Target, Antitoxin SocA-like Panacea domain-containing protein: MARIFEVAKYITERTGEVSAMKLQKLMYYAQAWSLVWEEEPLFPEDFQAWANGPVIPTLYARHRGMFKVSSSLFDDADSESLTQAERGNVDKVLAFYGDKTAQWLSNLTHQENPWLEARQGLPVGASSEAIIPQAALHEYYSSL

Starting minibinder, 82 residues: MEELKEFFYKKARKYLRKKGKFSEEQIEKAAKKGWKSFLKKINVSEYSEEELKELANDFADMVAEIFDKDDPEEVLKNDEDF

Predicted starting complex, target first:
């Protein structure tokens, strides 16, 4: 089972039903802060700099066409595979970001260097599949 | 309801046009399909006016992403909801 689905299961168990767009942003910040706090990615899958903000394409394939999702979308995954440290880090991300709207989070990513630099000057809203490098995440979020 | 519909269409058209790769005919068809799907999936009586605008905006954004990442002619032919 891919790590992204184990993490998504964990997040949705805590949030309850959530928009697919918000889930993608919560996954993004979970990865970004894991790189800062642990010097390690939470999962190996890359984010792409889509118009709405960072998206993991394989997670998108799971929720494509679903506006809201719940933990039942990830019933094939085991959230207990996360270590106690990993769960604690995700809990901190949820404490800070979890009450924000999907649009608030999307707007925040549009103001931050990892997404902006991957967009390479494209207008907001333009199509792109450019990879957001993990190094860019580490550099930017370490500076906050 | 008519105000929410106009808001949805405004947002869907905006997001679809910004993709830079759809005809105006495709944009209108996508917005129409999106609005029908929104009404099926969102129980409007459960939400305040401000919440409905946020949901409509987010739903319109999702419609534009689907059309961007999938084949728009196949999405329009498909009778399924978004």
């Amino acid at each position: 089972m891919a790590r992204i689905f184990e993490v998504a299961k964990y997040i949705t168990e805590r949030t309850g039903e959530v928009s697919a767009m918000k889930l993608q942003k919560l996954m993004y910040y979970a990865q970004a802060w894991s790189l800062v706090w642990e010097e390690e990615p939470l999962f190996p899958e890359d984010f792409q700099a889509w118009a709405n903000g960072p998206v993991i394409p394989t997670l998108y394939a799971r929720h494509r066409g679903m506006f809201k999702v719940s933990s039942s979308l990830f019933d094939d995954a085991d959230s207990e595979s996360l270590t106690q440290a990993e769960r604690g880090n995700v809990d901190k991300v949820l404490a800070f970001y979890g009450d924000k709207t999907a649009q608030w989070l999307s707007n925040l990513t549009h103001q931050e260097n990892p997404w902006l630099e991957a967009r390479q000057g494209l207008p907001v809203g333009a199509s792109s599949e450019a990879i957001i490098p993990q190094a860019a995440l580490h550099e930017y979020y370490s500076s906050l | 309801m008519e105000e929410l519909k106009e808001f949805f269409y405004k947002k869907a058209r905006k997001y679809l046009r910004k993709k830079g790769k759809f005809s105006e005919e495709q944009i209108e068809k996508a917005a129409k399909k999106g609005w029908k799907s929104f009404l099926k999936k969102i129980n409007v009586s459960e939400y305040s006016e401000e919440e409905l605008k946020e949901l409509a905006n987010d739903f319109a954004d999702m419609v534009a992403e689907i059309f961007d990442k999938d084949d728009p002619e196949e999405v329009l032919k498909n009778d399924e909801d978004f």

All structures and effects on binding reported here were computed, and none was measured experimentally.

## Trial 1: Met62Ile

Met62, in helix 3 of the binder, lay against target Phe67 and was replaced with isoleucine. The predicted consequence for complex formation was a large loss relative to the template (the best design so far, here the starting sequence). The variant could not be placed reliably on the target and was set aside. Isoleucine is shorter than methionine and branches near the backbone, so it may have been unable to fit around the aromatic ring.

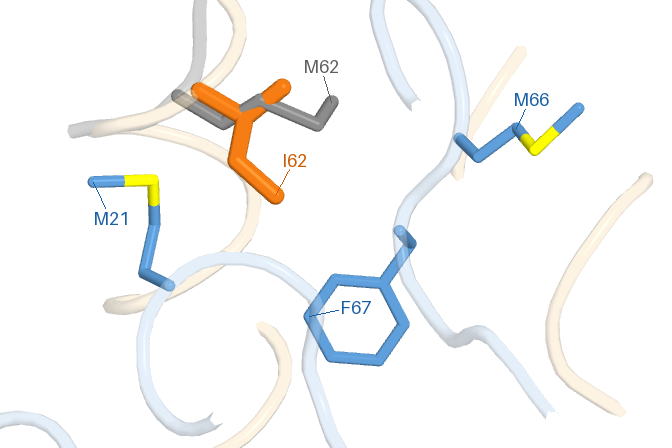
Met62Ile is shown with target Met21, Met66 and Phe67, with the old side chain in gray, the new one in orange and target residues in blue. In every panel, a dashed line is a polar contact in that particular model; the description keeps to bonds found in a majority of the models.

## Trial 2: Asp58Met

Asp58Met removed a helix 3 carboxylate that rested against target Met21 and Phe67. The replacement was predicted to render the binder far less potent than the template and was not retained. No dependable binding geometry emerged. Although the aspartate touched hydrophobic residues, the result suggested that its surroundings favored a polar or acidic group.

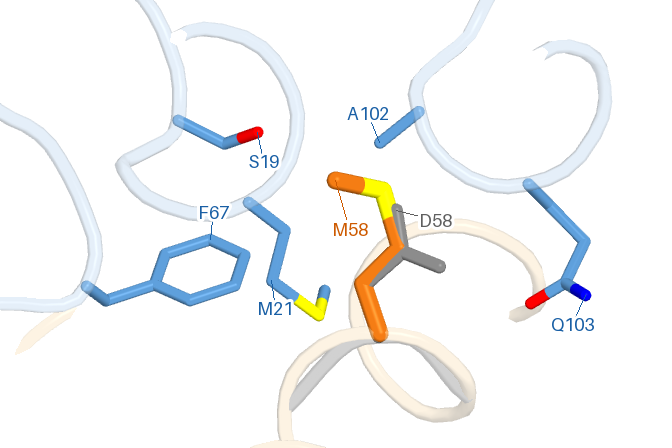
Asp58Met is overlaid on the earlier design's pose, with target Ser19, Met21, Phe67, Ala102 and Gln103.

## Trial 3: Asp61Glu

Asp61Glu lengthened a helix 3 side chain that contacted target Asn52. In short, the prediction was better binding, and this variant became the template. Glu61 still contacted Asn52, so no new partner explained the gain. The extra methylene may have positioned the same charge more comfortably, and glutamate is also generally more compatible with a helix than aspartate.

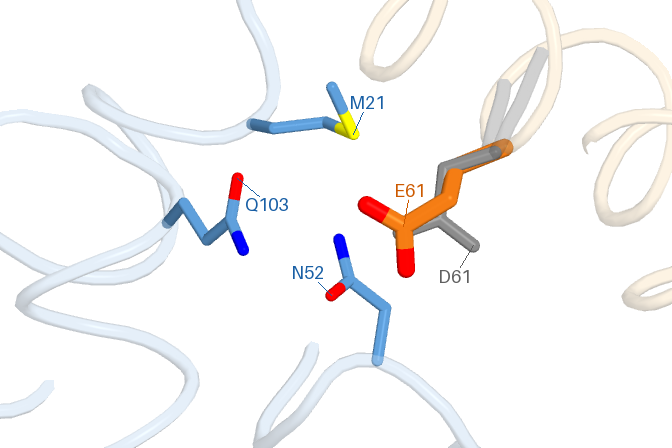
Asp61Glu is shown with target Met21, Asn52 and Gln103.

## Trial 4: Lys19Ser and Asp70Tyr

Binder Lys19, in helix 1, grazed target Ala51, Gly125, Ala126 and Ser127, while binder Asp70, in a loop, formed a salt bridge with target Arg64. When Lys19Ser and Asp70Tyr were introduced together, predicted binding declined sharply, and the template was kept. The modelled complex was too uncertain to assign contacts. Loss of the charge pairing with Arg64 was a plausible cause, but the effects of the two replacements could not be separated.

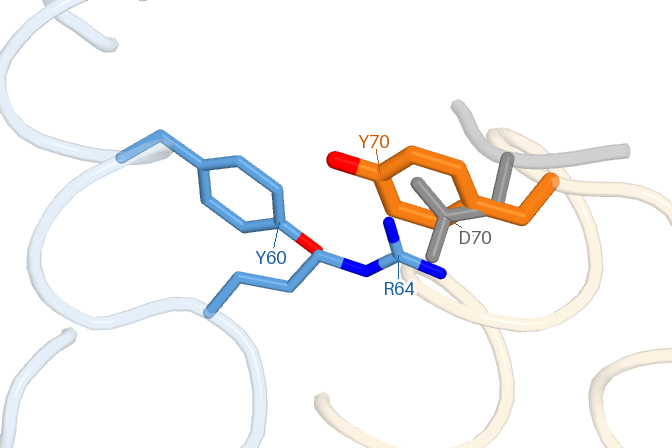
Asp70Tyr is shown with target Tyr60 and Arg64.

## Trial 5: Ile42Trp

Ile42, a loop residue of the binder that leaned on target Phe67, was replaced with tryptophan. Set against the template, the variant was a much weaker binder in the prediction and was discarded. Its position on the target remained unresolved. The indole may have been too bulky for the space beside Phe67, which binder Leu55, Phe59 and Met62 also bordered.

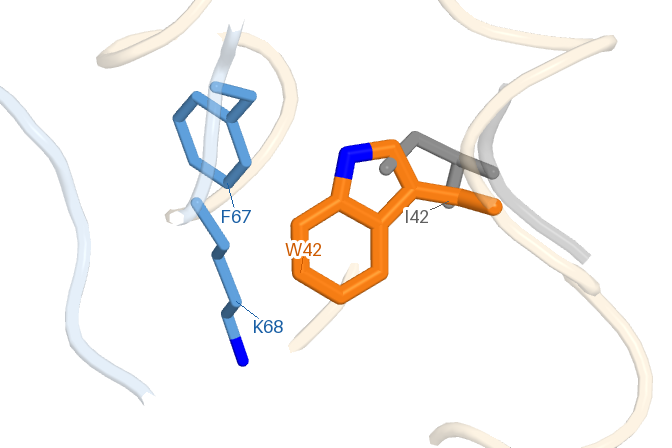
Ile42Trp is shown with target Phe67 and Lys68.

## Trial 6: Lys18Gln

Lys18Gln put a neutral amide in place of a helix 1 lysine that touched target Gly125. The change was computed to be strongly stabilizing for binding and was incorporated into the template. Gln18 kept the Gly125 contact and also reached target Val124. A shorter, uncharged side chain probably settled more easily against this nonpolar stretch of loop, avoiding the cost of partly burying a charge.

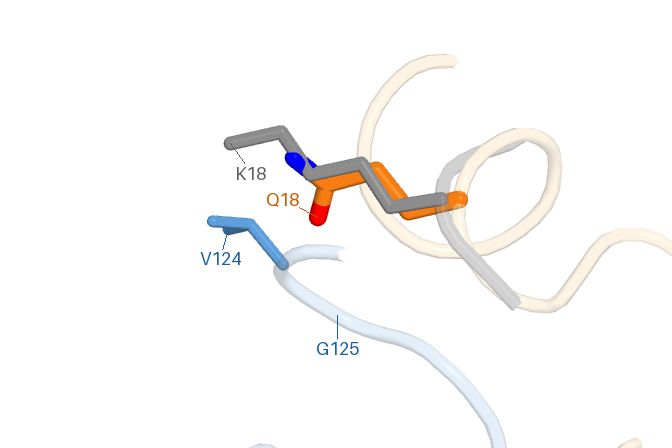
Lys18Gln is shown with target Val124 and Gly125.

## Trial 7: Asp58Glu

Asp58Glu extended the helix 3 acid that lay against target Met21 and Phe67. It made no appreciable difference to predicted complex formation, and the template was unchanged. Glu58 preserved both contacts and added a hydrogen bond to target Ser19. The site appeared to accept either acid, with the new bond perhaps offset by the cost of ordering a longer side chain.

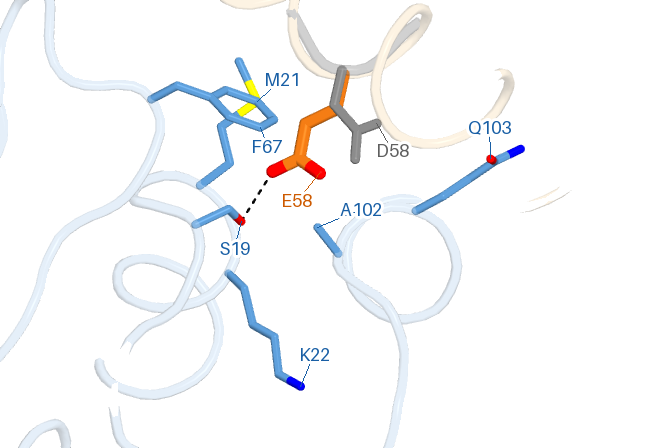
Asp58Glu is shown with target Ser19, Met21, Lys22, Phe67, Ala102 and Gln103.

## Trial 8: Glu61Met

Glu61Met exchanged the helix 3 glutamate beside target Asn52 for a nonpolar residue of similar length. The replacement was expected to leave the binder less potent than the template, so Glu61 stayed. Met61 touched target Met21 as well as Asn52, but binder Asp68 no longer packed against target Ser127. The added hydrophobic contact apparently did not compensate for that loss or for removing a carboxylate from beside a polar amide.

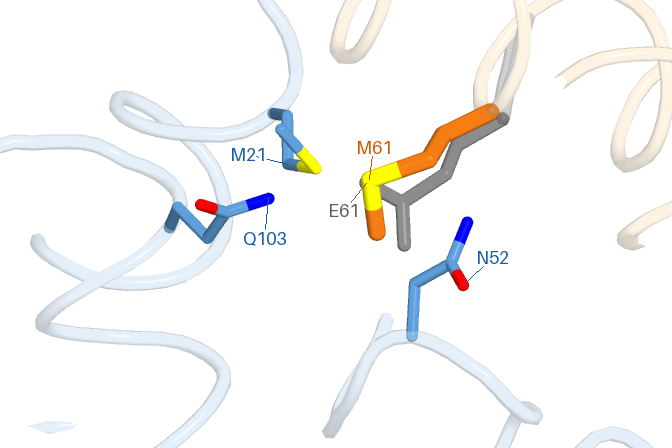
Glu61Met is shown with target Met21, Asn52 and Gln103.

## Trial 9: Ile42Met and Asp68Asn

Ile42Met altered the binder's loop contact with target Phe67, and Asp68Asn neutralized a helix 3 residue that touched and hydrogen-bonded to target Ser127. The prediction amounted to much worse binding, and neither replacement was kept. No trustworthy arrangement of the complex was obtained. Methionine may have lacked the compact shape of isoleucine, or asparagine may have accepted the serine's hydrogen bond less well; either or both could have been responsible.

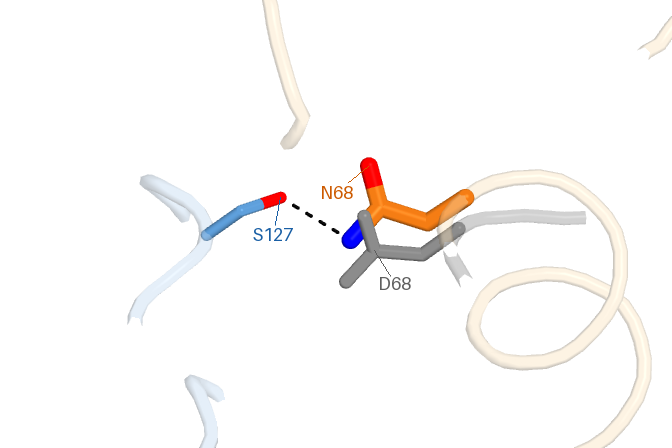
Asp68Asn is shown with target Ser127.

## Trial 10: Glu54His

Binder Glu54, in helix 3, rested against target Thr101. When Glu54His was introduced into the template, modelled binding declined, and the glutamate was retained. His54 made no persistent contact with the target. The stiffer, largely neutral imidazole probably could not reproduce the reach or charge of glutamate at this position.

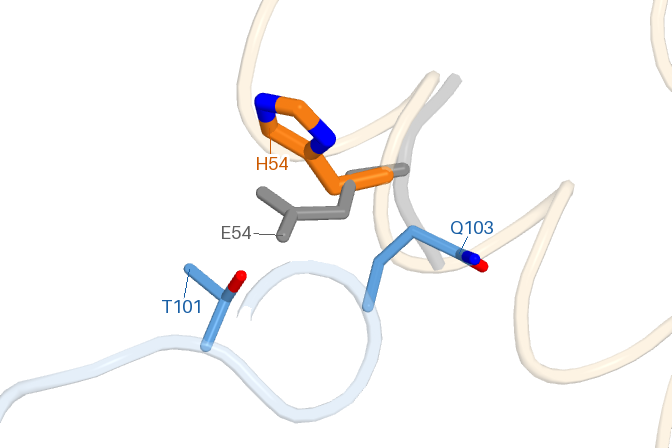
Glu54His is shown with target Thr101 and Gln103.

## Trial 11: Ile42Thr and Glu61Gln

Ile42Thr changed the loop residue adjoining target Phe67, and Glu61Gln changed the helix 3 residue adjoining target Asn52. Compared with the template, the double variant was predicted to be a far weaker binder and was dropped. Thr42 only brushed Phe67, and binder Asp58 and Asp68 lost their packing against target Phe67 and Ser127, respectively. Gln61 contacted target Met21 and Asn52 and hydrogen-bonded to target Gln103. The small, polar threonine may have loosened the cluster around Phe67, although loss of the charge at binder position 61 could also have contributed.

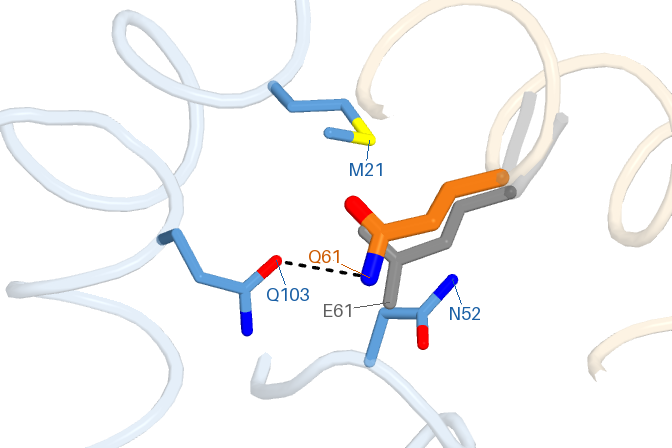
Glu61Gln is shown with target Met21, Asn52 and Gln103.

## Trial 12: Lys69Ser

Lys69Ser truncated a helix 3 lysine that lay against target Trp50, hydrogen-bonded to the backbone of target Ser128 and formed a salt bridge with target Glu129. The computed effect on binding was severely destabilizing, and the template stood. The variant had no well-defined placement on the target. Serine presumably could supply neither the long aliphatic stem that met the indole nor the terminal positive charge that engaged the target loop.

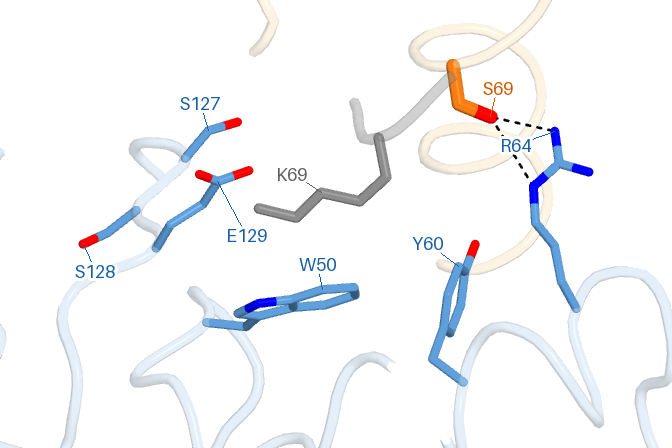
Lys69Ser is shown with target Trp50, Tyr60, Arg64, Ser127, Ser128 and Glu129.

## Trial 13: Glu54Ser

Glu54Ser shortened the helix 3 side chain that contacted target Thr101. The result was a loss in predicted complex formation, and the replacement was not adopted. Like histidine, serine maintained no stable contact with the target. That both a ring and a small hydroxyl fell short suggested a preference for the length or negative charge of glutamate, and possibly for its helical propensity.

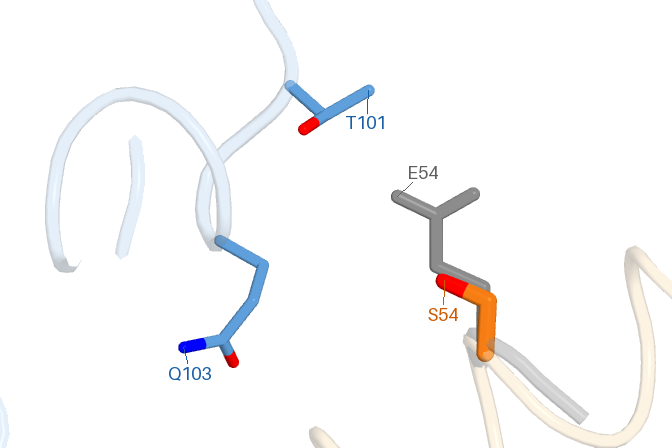
Glu54Ser is shown with target Thr101 and Gln103.

## Trial 14: Asp58Glu and Asp81Leu

Asp58Glu, at the helix 3 contact with target Met21 and Phe67, was combined with Asp81Leu, which removed a loop aspartate salt-bridged to target Arg64. Together they were predicted to make the binder more potent, and both entered the template. Glu58 kept its packing and again hydrogen-bonded to target Ser19, while Leu81 lay against Arg64. Elsewhere, binder Lys19 gained a hydrogen bond to the backbone of target Gly125, and binder Glu65 gained contact with target Tyr60.

Because Asp58Glu alone had been neutral in the same template, the gain pointed to Asp81Leu, at least in the presence of Glu58. Leucine may have suited the aliphatic part of the arginine, whose charge already had a partner in binder Asp70.

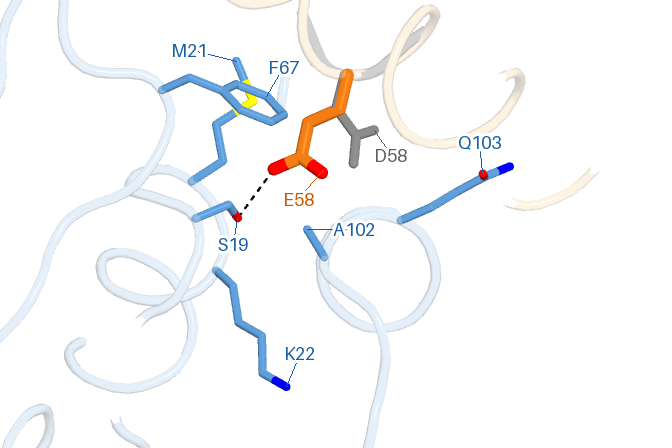
Asp58Glu is shown in the double variant with target Ser19, Met21, Lys22, Phe67, Ala102 and Gln103.

## Trial 15: Glu65Trp

Glu65Trp placed a large aromatic group at a helix 3 position that touched target Trp50 and Tyr60. The prediction came down to worse binding, and the template kept Glu65. Trp65 retained those neighbors and reached target Met21, Val55 and His63. Meanwhile, binder Lys69 gained contact with Tyr60 but lost its hydrogen bond to the backbone of target Ser128. The indole may therefore have enlarged its own contact surface at the expense of a well-placed lysine.

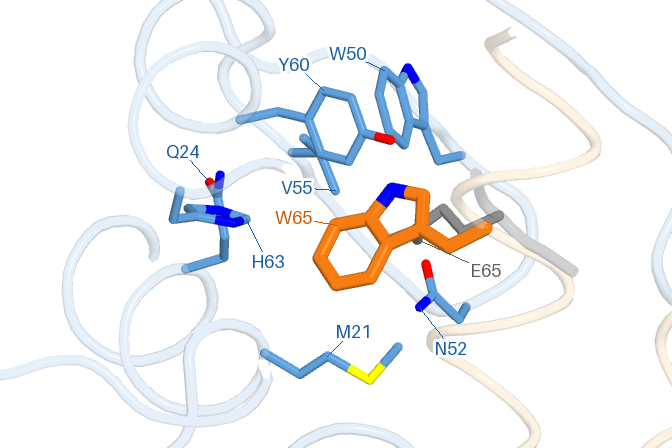
Glu65Trp is shown with target Met21, Gln24, Trp50, Asn52, Val55, Tyr60 and His63.

## Trial 16: Leu81Phe

Leu81, in the binder's C-terminal loop, rested on target Arg64. With Leu81Phe introduced, predicted binding fell, and the leucine was retained. Phe81 still touched Arg64, binder Ile66 and Phe82 gained contacts with target Gly65, and binder Lys69 reached target Tyr60. However, hydrogen bonds were lost from binder Lys19, Lys41 and Tyr47 to target Gly125, Gly65 and Lys68, respectively. The larger ring probably shifted the binder enough to disturb these polar interactions.

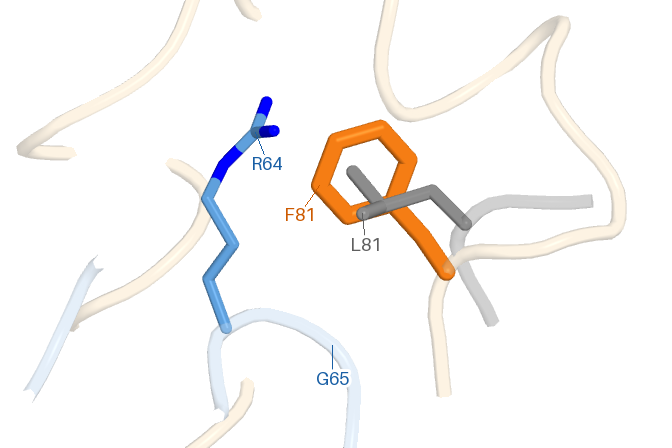
Leu81Phe is shown with target Arg64 and Gly65.

## Final design and target preferences

The highest-ranked variant was that of trial 14, which carried Lys18Gln, Asp58Glu, Asp61Glu and Asp81Leu. It was predicted to bind far better than the starting design, and its interface was modelled with confidence.

Final sequence: MEELKEFFYKKARKYLRQKGKFSEEQIEKAAKKGWKSFLKKINVSEYSEEELKELANEFAEMVAEIFDKDDPEEVLKNDELF

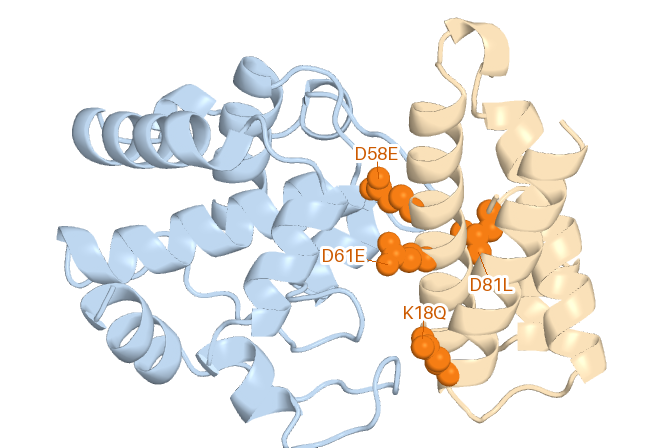
The whole final complex is shown with the target in pale blue, the binder in pale orange and the side chains that differ from the start as orange spheres.

The predictions favored a binder that surrounded target Phe67 with closely fitted hydrophobic side chains, here Ile42, Leu55, Phe59 and Met62. Isoleucine at 62 and tryptophan at 42 were strongly disfavored, as were both double variants that altered Ile42. A long, positively charged Lys69 appeared similarly important for engaging target Trp50, Ser128 and Glu129.

Elsewhere on binder helix 3, the predictions favored acids: glutamate at 54, 61 and 65, and either aspartate or glutamate at 58. They also preferred neutral glutamine at 18, against target Val124 and Gly125, and medium-sized, aliphatic leucine at 81, against target Arg64. Binder Asp68 and Asp70, paired with target Ser127 and Arg64, seemed worth preserving, although neither was changed alone. The replacements to avoid were those that shortened Glu54 or Lys69, put methionine at 58 or 61, or added aromatic bulk at 42, 65 or 81, even where they created new contacts.